The surface this nanobody covers is mostly helical. One stretch of the target offers two arginines, an asparagine and a leucine, while another mixes acidic and polar side chains with an isoleucine and a tyrosine. The target is a bacterial polymerase nucleotidyl transferase domain-containing protein.

Target sequence: MDVRTVIDGMNRNLKLRFSDYRGVYFFGSRQRGDFQEDSDYDLVFVFDGKPDWRKEDQIRDIVYQHALEYDVIIDGKYYAQDEIEHYRTPFCEIVYKEGKFYGV

Starting nanobody: QVQLQESGGGLVQPGGSLRLSCAASGSISGLFTVGWYRQPPGKQREWVATIYRTGFILYADSVKGRFAISRDNAKNTVYLQMNDLKPEDTAVYYCNAQDRPDESWGQGTQVTVSS

In silico complex, binder last:
């Protein structure tokens, strides 16, 4: 399955559902091309503000439905845009510098 | 690409009920999602409810407990049962279907909740 197809489907659904959704960073072994067939897709979903637990549960449910539809495994995380851009953690820095961003 | 037609809108008093229908030109059992969106007067379109191919359902917080989405695969129709209607539910309601890579919208049906 082409990663573009999986991401485009999620971006379309999340954009319609959440007005503050900005897009997703794709990183990790699948982005680098050094993955095994059953490797996870490492994704960071970006919003204007960090989703609270209720919103995060809804996002997670939507992402899971896409994972089932495309028969893939998604390791997803959810961040505010400023957390990524200001390197709030070392993980945020890696995602920003090494990931590929697919915006809405 | 599937064609969608909404029906069932109308004028209703607060506390009343309506059932909207979204008829598809083809099989809905193969569609990834079918959902309802609404556009209140002078406002941006907002999400209401979605049913996924798996049968999983999500609702906007503003309608949870009052609205129920369902589907009838034999009739290729998705329904939105709207109960305990409030003036803020006044909007044009649109049906949306997504299937990779296609997206379809209906023409909309007007719902007006007024005393």
């Amino acid at each position: 399955m082409d990663v573009r197809t999986v991401i485009d489907g999620m971006n379309r659904n999340l954009k319609l559902r959440f007005s503050d959704y900005r897009g997703v960073y794709f990183f990790g072994s699948r982005q680098r091309g050094d993955f095994q067939e059953d490797s996870d897709y490492d994704l960071v979903f970006v919003f204007d503000g960090k989703p609270d637990w209720r919103k995060e549960d809804q996002i997670r449910d939507i992402v899971y439905q896409h994972a089932l539809e495309y028969d893939v495994i998604i390791d997803g995380k959810y961040y505010a845009q400023d957390e990524i851009e200001h390197y709030r953690t070392p993980f945020c820095e890696i995602v920003y510098k090494e990931g590929k961003f697919y915006g809405v | 690409q599937v064609q969608l037609q909404e029906s069932g809108g109308g004028l209703v008093q607060p506390g009343g009920s309506l059932r909207l229908s979204c008829a598809a030109s083809g099989s809905i059992s193969g569609l990834f999602t079918v959902g309802w969106y609404r556009q209140p007067p002078g406002k941006q379109r907002e999400w209401v409810a979605t049913i996924y191919r798996t049968g999983f359902i999500l609702y906007a917080d503003s309608v949870k407990g009052r609205f129920a989405i369902s589907r009838d695969n034999a009739k290729n129709t998705v329904y939105l049962q709207m109960n305990d209607l409030k003036p803020e539910d006044t909007a044009v309601y649109y049906c949306n279907a997504q299937d990779r890579p296609d997206e379809s919208w209906g023409q909309g049906t007007q719902v007006t909740v007024s005393s």

All structures and binding effects here come from computation, and none has been measured at the bench. Residues are numbered sequentially along each chain, without an antibody numbering scheme. Every mutation is in the nanobody, and each variant is built on and compared with the working design, the best one so far.

## Variant 1: Changes in two loops

What does F56→N/Q98→Y/P101→E do? In CDR2, F56 lies against target D61 and Q65. In CDR3, Q98 touches target R12 and hydrogen-bonds to N13, while the backbone of P101 bonds to target R12.

Prediction: This variant is expected to bind far worse, so the starting design stays. It has no reliable placement on the target, and the three mutations' effects cannot be separated.

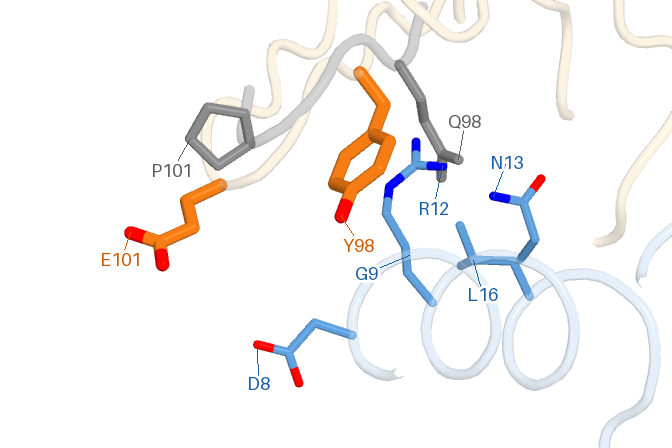
Q98→Y and P101→E near target R12, N13 and L16, with old side chains in gray, new ones in orange and target residues in blue. In every panel, a dashed line is a polar contact in that particular model; the text follows the consensus of the predictions, so the two can differ.

## Variant 2: Valine at 54

T54 in CDR2 hydrogen-bonds to target Q65. How does T54→V fare?

Prediction: The mutation is expected to reduce affinity sharply and is dropped. No clear binding arrangement emerges. Valine keeps threonine's shape but has a methyl in place of the hydroxyl, which suggests that the hydrogen bond matters.

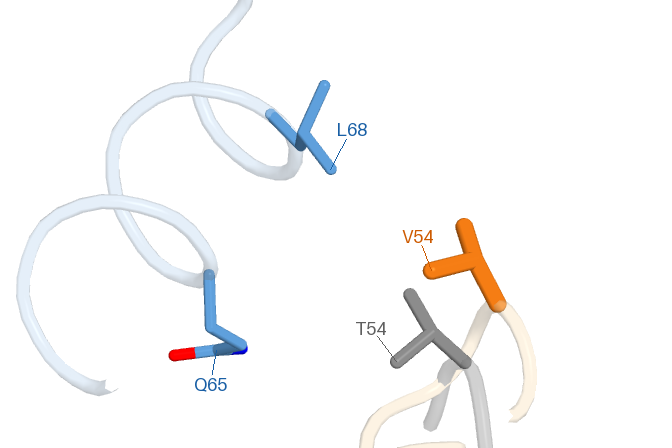
T54→V beside target Q65 and L68.

## Variant 3: Phenylalanine at 59

What happens with Y59→F, which removes the hydroxyl from a CDR2 residue that only grazes target R17 and Q58?

Prediction: It is predicted to be severely damaging, and Y59 stays. The modelled complex becomes uncertain, a result those faint contacts do not explain.

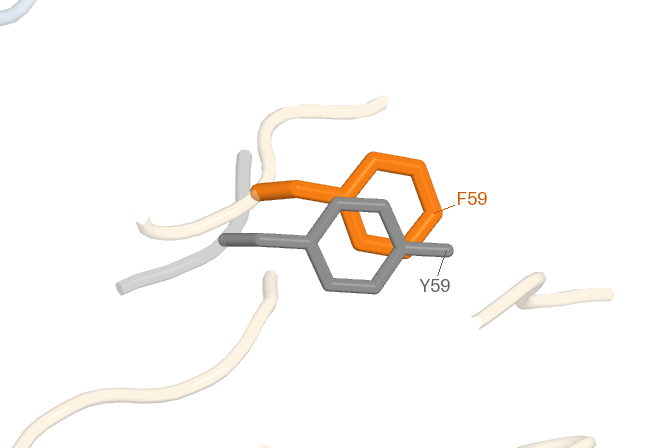
Y59→F, with no target residue close enough to draw.

## Variant 4: Alanine at 101

P101 in CDR3 meets target R12 through a backbone hydrogen bond. What follows from P101→A?

Prediction: The variant is predicted to bind better and becomes the working design. A101 only brushes target R12, and binder Q98 loses its bond to target N13, but binder D99 no longer sits close to the like charge of target E69. Removing proline may let the loop shift and ease that repulsion.

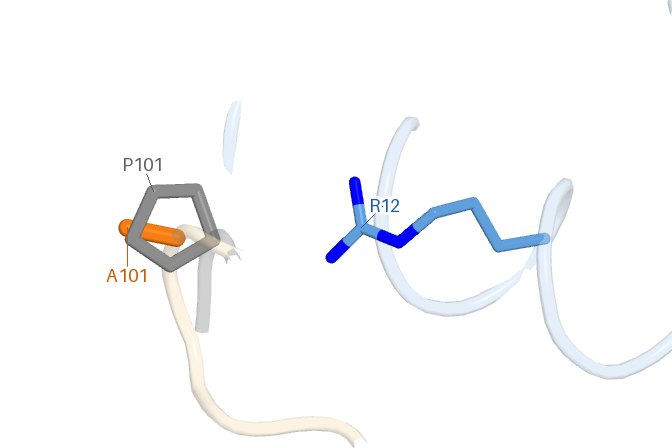
P101→A beside target R12.

## Variant 5: One change per loop

How does F32→Y/R53→P/Q98→T compare? F32 in CDR1 nestles against target Q65, H66 and E69, R53 in CDR2 forms a salt bridge with target E69, and Q98 rests on target R12.

Prediction: Much weaker binding is expected, and the set is discarded. The nanobody finds no convincing position. Proline removes a charge and constrains the backbone, but either of the other mutations could also contribute.

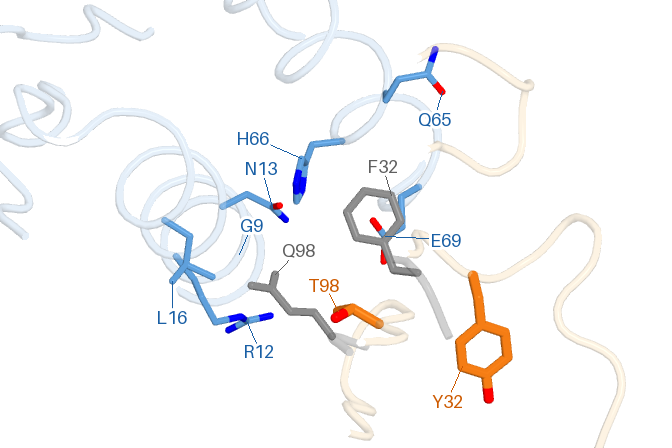
Q98→T and F32→Y with target R12, N13, Q65, H66 and E69.

## Variant 6: Arginine at 52

Y52 in CDR2 hydrogen-bonds to target N13 and leans on target Q65. What does Y52→R bring?

Prediction: It is expected to reduce affinity greatly, so tyrosine remains. There is no dependable complex to inspect, but a flexible, charged chain probably cannot reproduce the ring's flat packing surface.

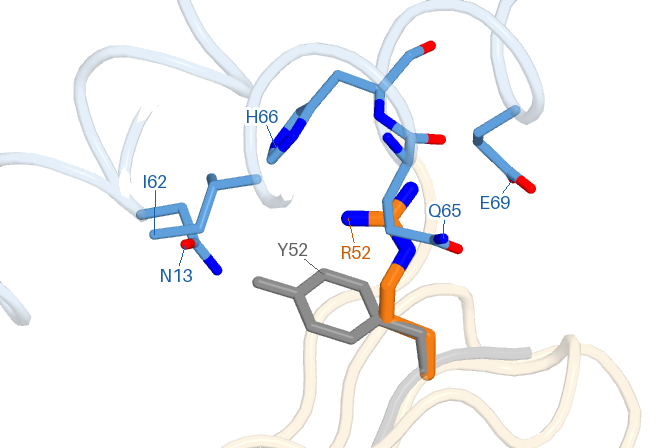
Y52→R, overlaid on the earlier design's pose, near target N13, I62 and Q65.

## Variant 7: Three shorter side chains

What about F32→T/R100→H/E103→D? F32 covers target Q65, H66 and E69. In CDR3, R100 forms a salt bridge with target E69, bonds to its backbone and touches target Y70, while E103 lies against target R12.

Prediction: The combination is predicted to be highly damaging and is set aside. Its placement is unresolved, perhaps because several contact points change at once.

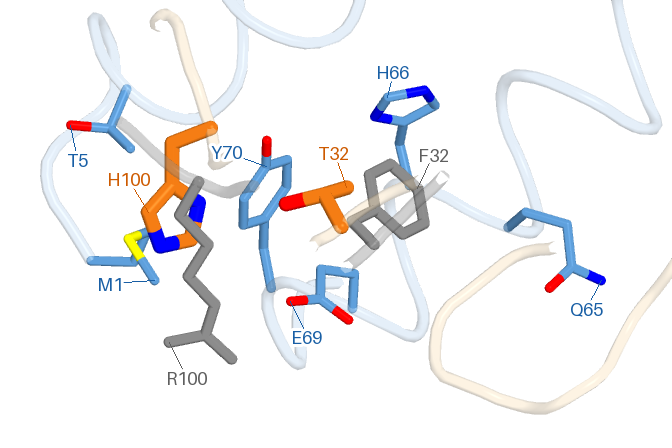
R100→H and F32→T near target Q65, H66, E69 and Y70.

## Variant 8: Isoleucine at 32

F32→I keeps a hydrophobic side chain where the ring meets target Q65, H66 and E69. How does the interface respond?

Prediction: This variant is predicted to bind far worse, and F32 stays. No trustworthy binding geometry appears. Hydrophobicity alone seems insufficient, as branched isoleucine lacks the ring's reach and broad face.

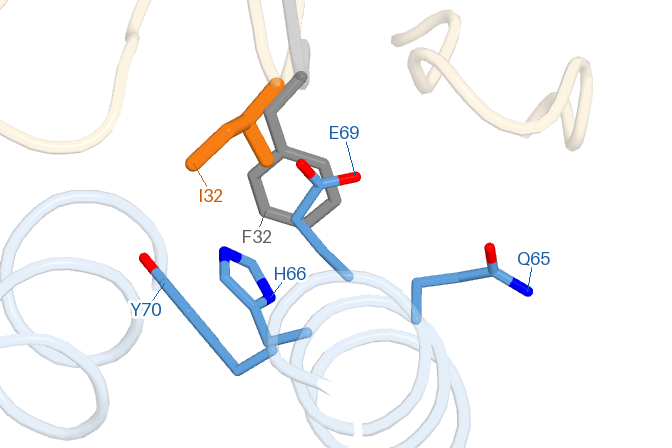
F32→I with target Q65, H66, E69 and Y70.

## Variant 9: Glutamate at 102

D102 in CDR3 makes only glancing contact with target R12. Does D102→E make a difference?

Prediction: It is predicted to be tolerated, with essentially no change, and the working design keeps D102. The longer side chain carries the same charge and still hardly reaches target R12, which likely explains the indifference.

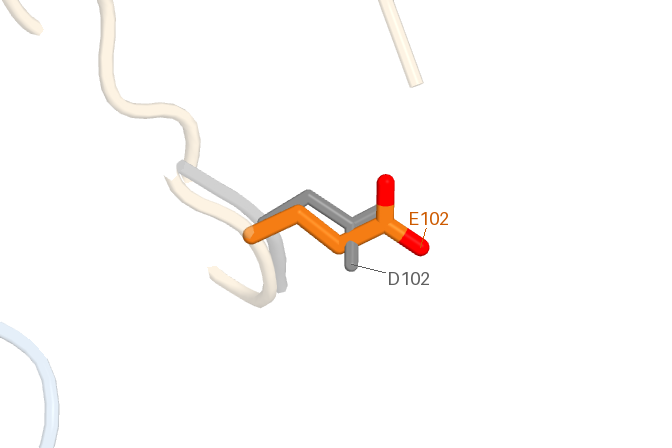
D102→E, with no target residue within drawing distance.

## Variant 10: Asparagine at 32

What if F32→N puts an amide in place of the ring lying on target Q65, H66 and E69?

Prediction: A large drop in affinity is expected, and the mutation is left behind. The new contacts cannot be assigned reliably, but a small polar group probably covers too little of this patch.

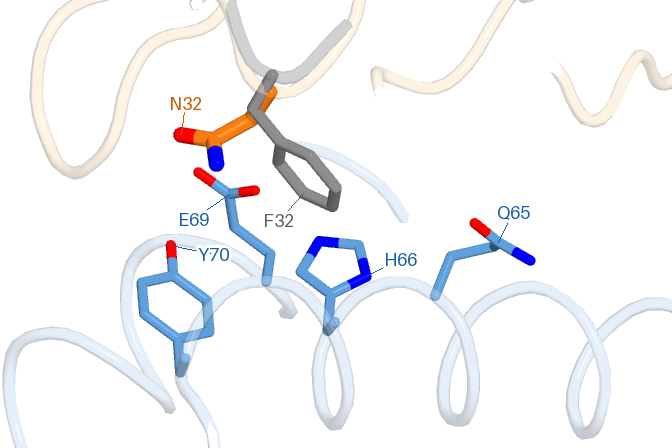
F32→N, superimposed on the earlier design's pose, near target Q65, H66 and E69.

## Variant 11: Phenylalanine at 53

R53 pairs its positive charge with target E69. How does R53→F perform?

Prediction: The variant is predicted to bind worse, so R53 is retained. The ring settles against target L68 and E69, but that packing apparently does not repay the lost salt bridge.

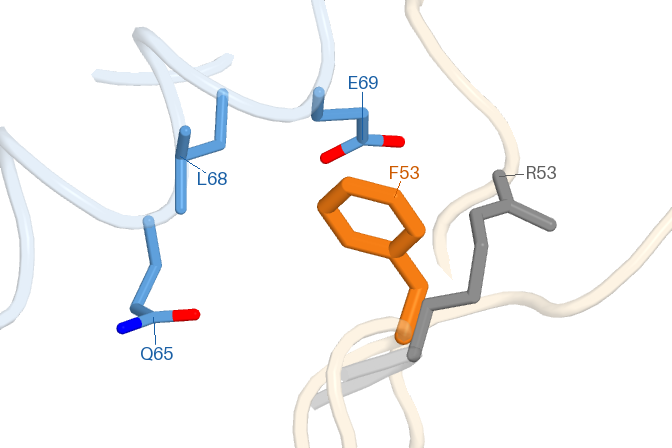
R53→F beside target Q65, L68 and E69.

## Variant 12: Moving a negative charge

What comes of Y52→E/L58→I/E103→Q? Y52 contacts target N13 and Q65, L58 in CDR2 sits against target I62, and E103 touches target R12.

Prediction: Together they are expected to reduce affinity steeply, and none is kept. The binding mode is unclear. Trading the Y52 ring for an acid near target E69 is a plausible cause, though it is not isolated here.

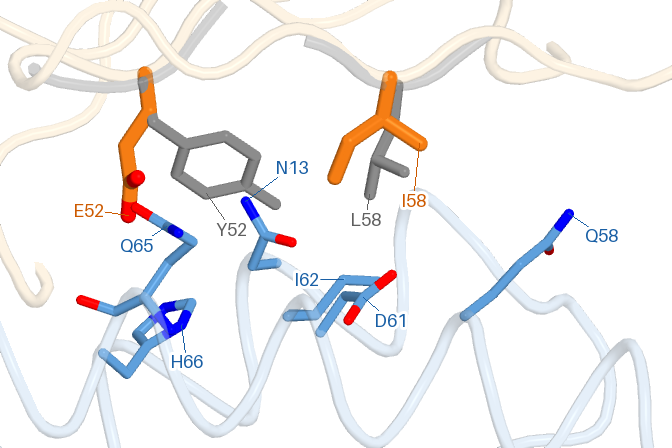
Y52→E and L58→I, laid onto the earlier design's pose, near target N13, I62 and Q65.

## Variant 13: Phenylalanine at 58

L58→F enlarges the side chain that meets target I62. What is the effect?

Prediction: It is predicted to be damaging and is not adopted. F58 loses the packing against target I62 and only skims target R17 and D61. A bulky nonpolar ring may fit poorly between these charged neighbors.

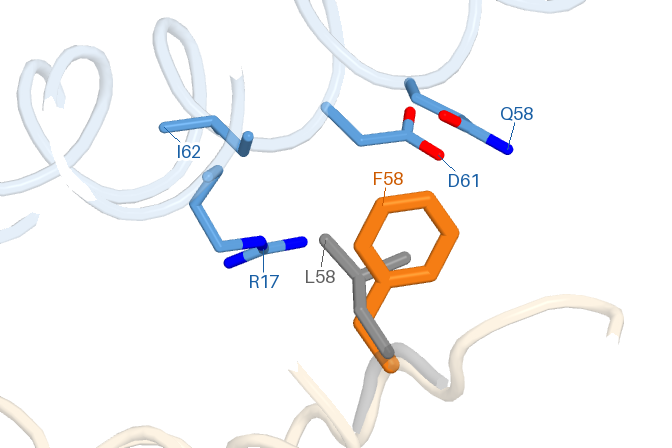
L58→F among target R17, Q58, D61 and I62.

## Variant 14: Asparagine at 100

R100 engages both the charge and the backbone of target E69 and lies against target Y70. Where does R100→N lead?

Prediction: Lower affinity is expected, so arginine stays. N100 touches target T5 and Y70 and hydrogen-bonds to the latter, but gives up target E69. The long, positive side chain seems better suited to this acidic spot.

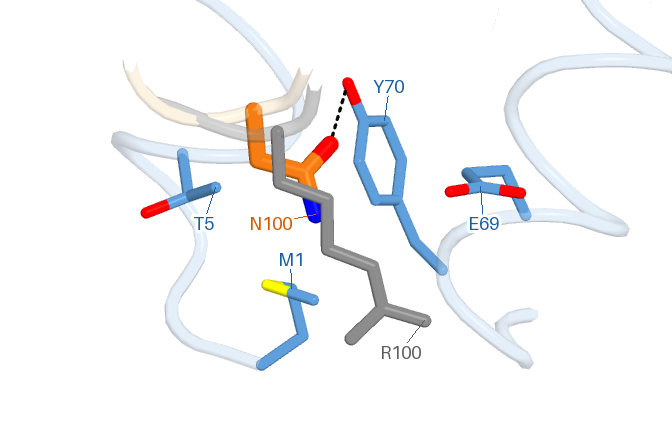
R100→N with target M1, T5, E69 and Y70.

## Variant 15: Threonine at 56

How does F56→T play out, given that the ring spans target D61 and Q65?

Prediction: This variant is predicted to bind worse and is passed over. T56 touches and hydrogen-bonds to target Q65, but the packing on target D61 disappears, as does that of binder L58 on target I62. The new bond probably cannot offset the lost surface.

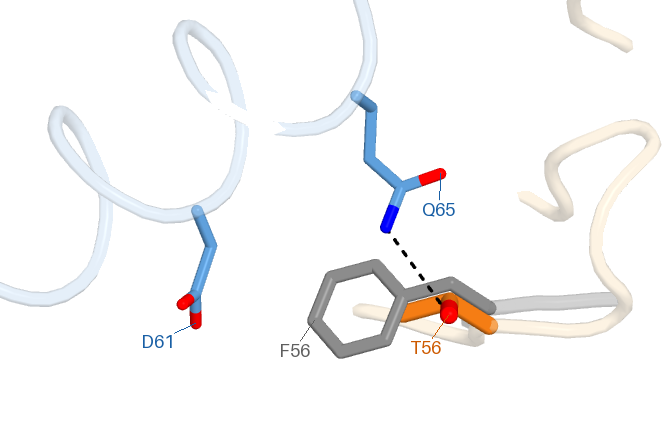
F56→T beside target D61 and Q65.

## Variant 16: Three changes in CDR3

Q98 rests on target R12, which binder D99 and A101 scarcely reach. What does Q98→F/D99→S/A101→E do?

Prediction: The trio is expected to enhance affinity and enters the working design. F98 spreads across target R12, N13 and L16, while S99 has no lasting target contact. E101 touches and hydrogen-bonds to target T5, and its backbone bonds to target R12. Binder R100 also gains a backbone hydrogen bond to target Y70. Broader packing and added bonds may both help, but no single mutation can be credited.

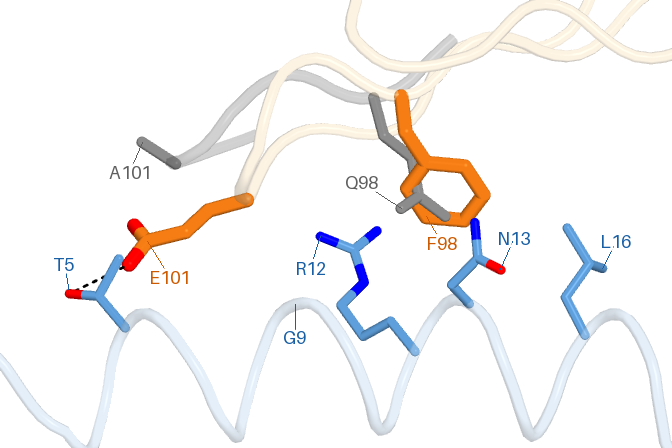
Q98→F and A101→E near target T5, R12, N13 and L16.

## Variant 17: Threonine at 32

With the new CDR3 in place, F32 still lies on target Q65, H66 and E69. How does F32→T fare on its own?

Prediction: It is predicted to be very damaging, leaving the working design unchanged. As with isoleucine and asparagine, no well-defined complex emerges, again suggesting a need for the ring.

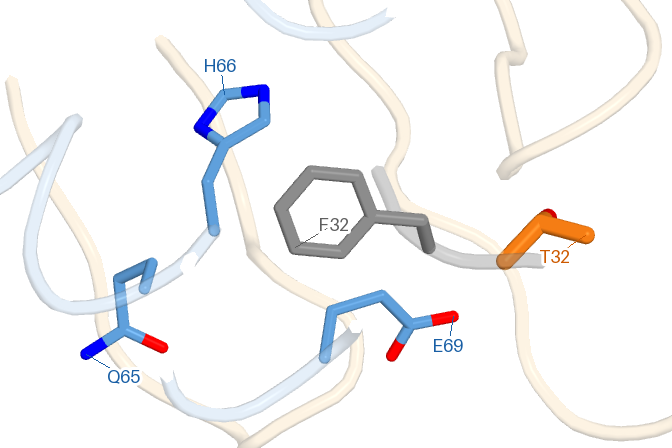
F32→T, overlaid on the earlier design's pose, with target Q65, H66 and E69.

## Variant 18: One ring out, one ring in

What results from Y52→S/L58→I/E103→F? At this stage Y52 leans on target Q65, L58 lightly brushes target R17, Q58, D61 and I62, and E103 forms a salt bridge with target R12.

Prediction: Far worse binding is expected, and all three are dropped. The nanobody cannot be placed with confidence. Losing the tyrosine ring or the salt bridge could be responsible.

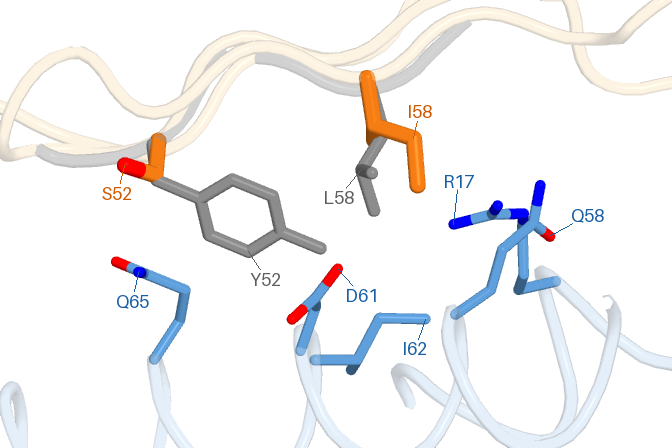
L58→I and Y52→S, set onto the earlier design's pose, near target R17, I62 and Q65.

## Variant 19: Glutamine at 58

Binder L58 has only marginal contact with target R17, Q58, D61 and I62. What happens with L58→Q?

Prediction: The mutation is predicted to be advantageous and is carried forward. The new glutamine hydrogen-bonds to target R17 and to the backbone of the target's own Q58, while binder R100 gains a backbone bond to target R12. An amide can both donate and accept hydrogen bonds, which likely suits this polar site better than leucine or phenylalanine does.

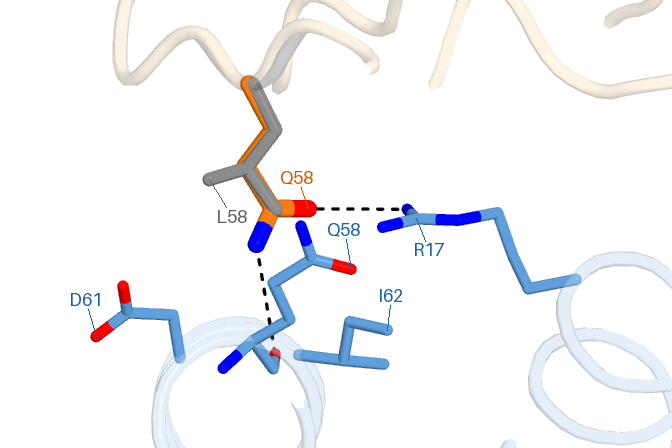
L58→Q among target R17, Q58, D61 and I62.

## What this target wants

The best design overall is variant 19, which carries L58→Q/Q98→F/D99→S/P101→E relative to the start and is predicted to bind far better than it.

Final sequence: QVQLQESGGGLVQPGGSLRLSCAASGSISGLFTVGWYRQPPGKQREWVATIYRTGFIQYADSVKGRFAISRDNAKNTVYLQMNDLKPEDTAVYYCNAFSREDESWGQGTQVTVSS

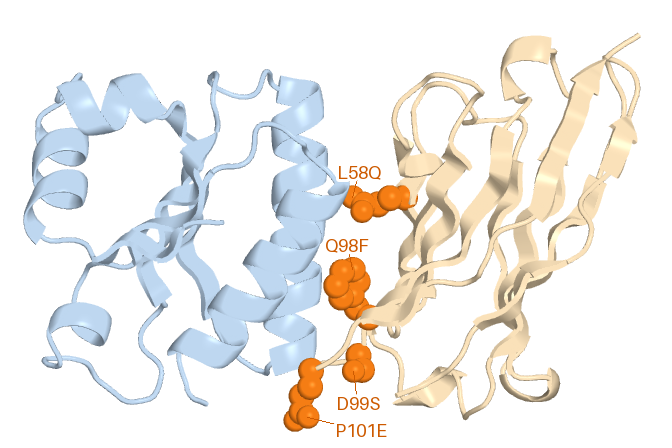
The final complex, with the target in pale blue, the nanobody in pale orange and side chains that differ from the start as orange spheres.

Around target Q65, the predictions favor aromatic packing from binder F32, Y52 and F56, plus a hydrogen-bonding hydroxyl at T54. Beside target E69 they favor arginine at binder positions 53 and 100, the first forming a salt bridge and the second ending up against target E69 and Y70. Binder position 58 does best with glutamine, reaching target R17 and the nearby backbone.

On the other stretch, framework residues Y37 and W105 cover target L16, and W47 meets target R17, though none of the three is varied here. The favored CDR3 combines F98, S99 and E101 as a set, placing a ring over target R12, N13 and L16 and a hydrogen bond on target T5.

The predictions argue against replacing the rings at binder positions 32, 52 and 56 with nonaromatic side chains, giving up either arginine, or putting a bulky ring at 58. Small changes deserve care too, since removing just the hydroxyl from binder T54 or Y59 is expected to cost much of the affinity.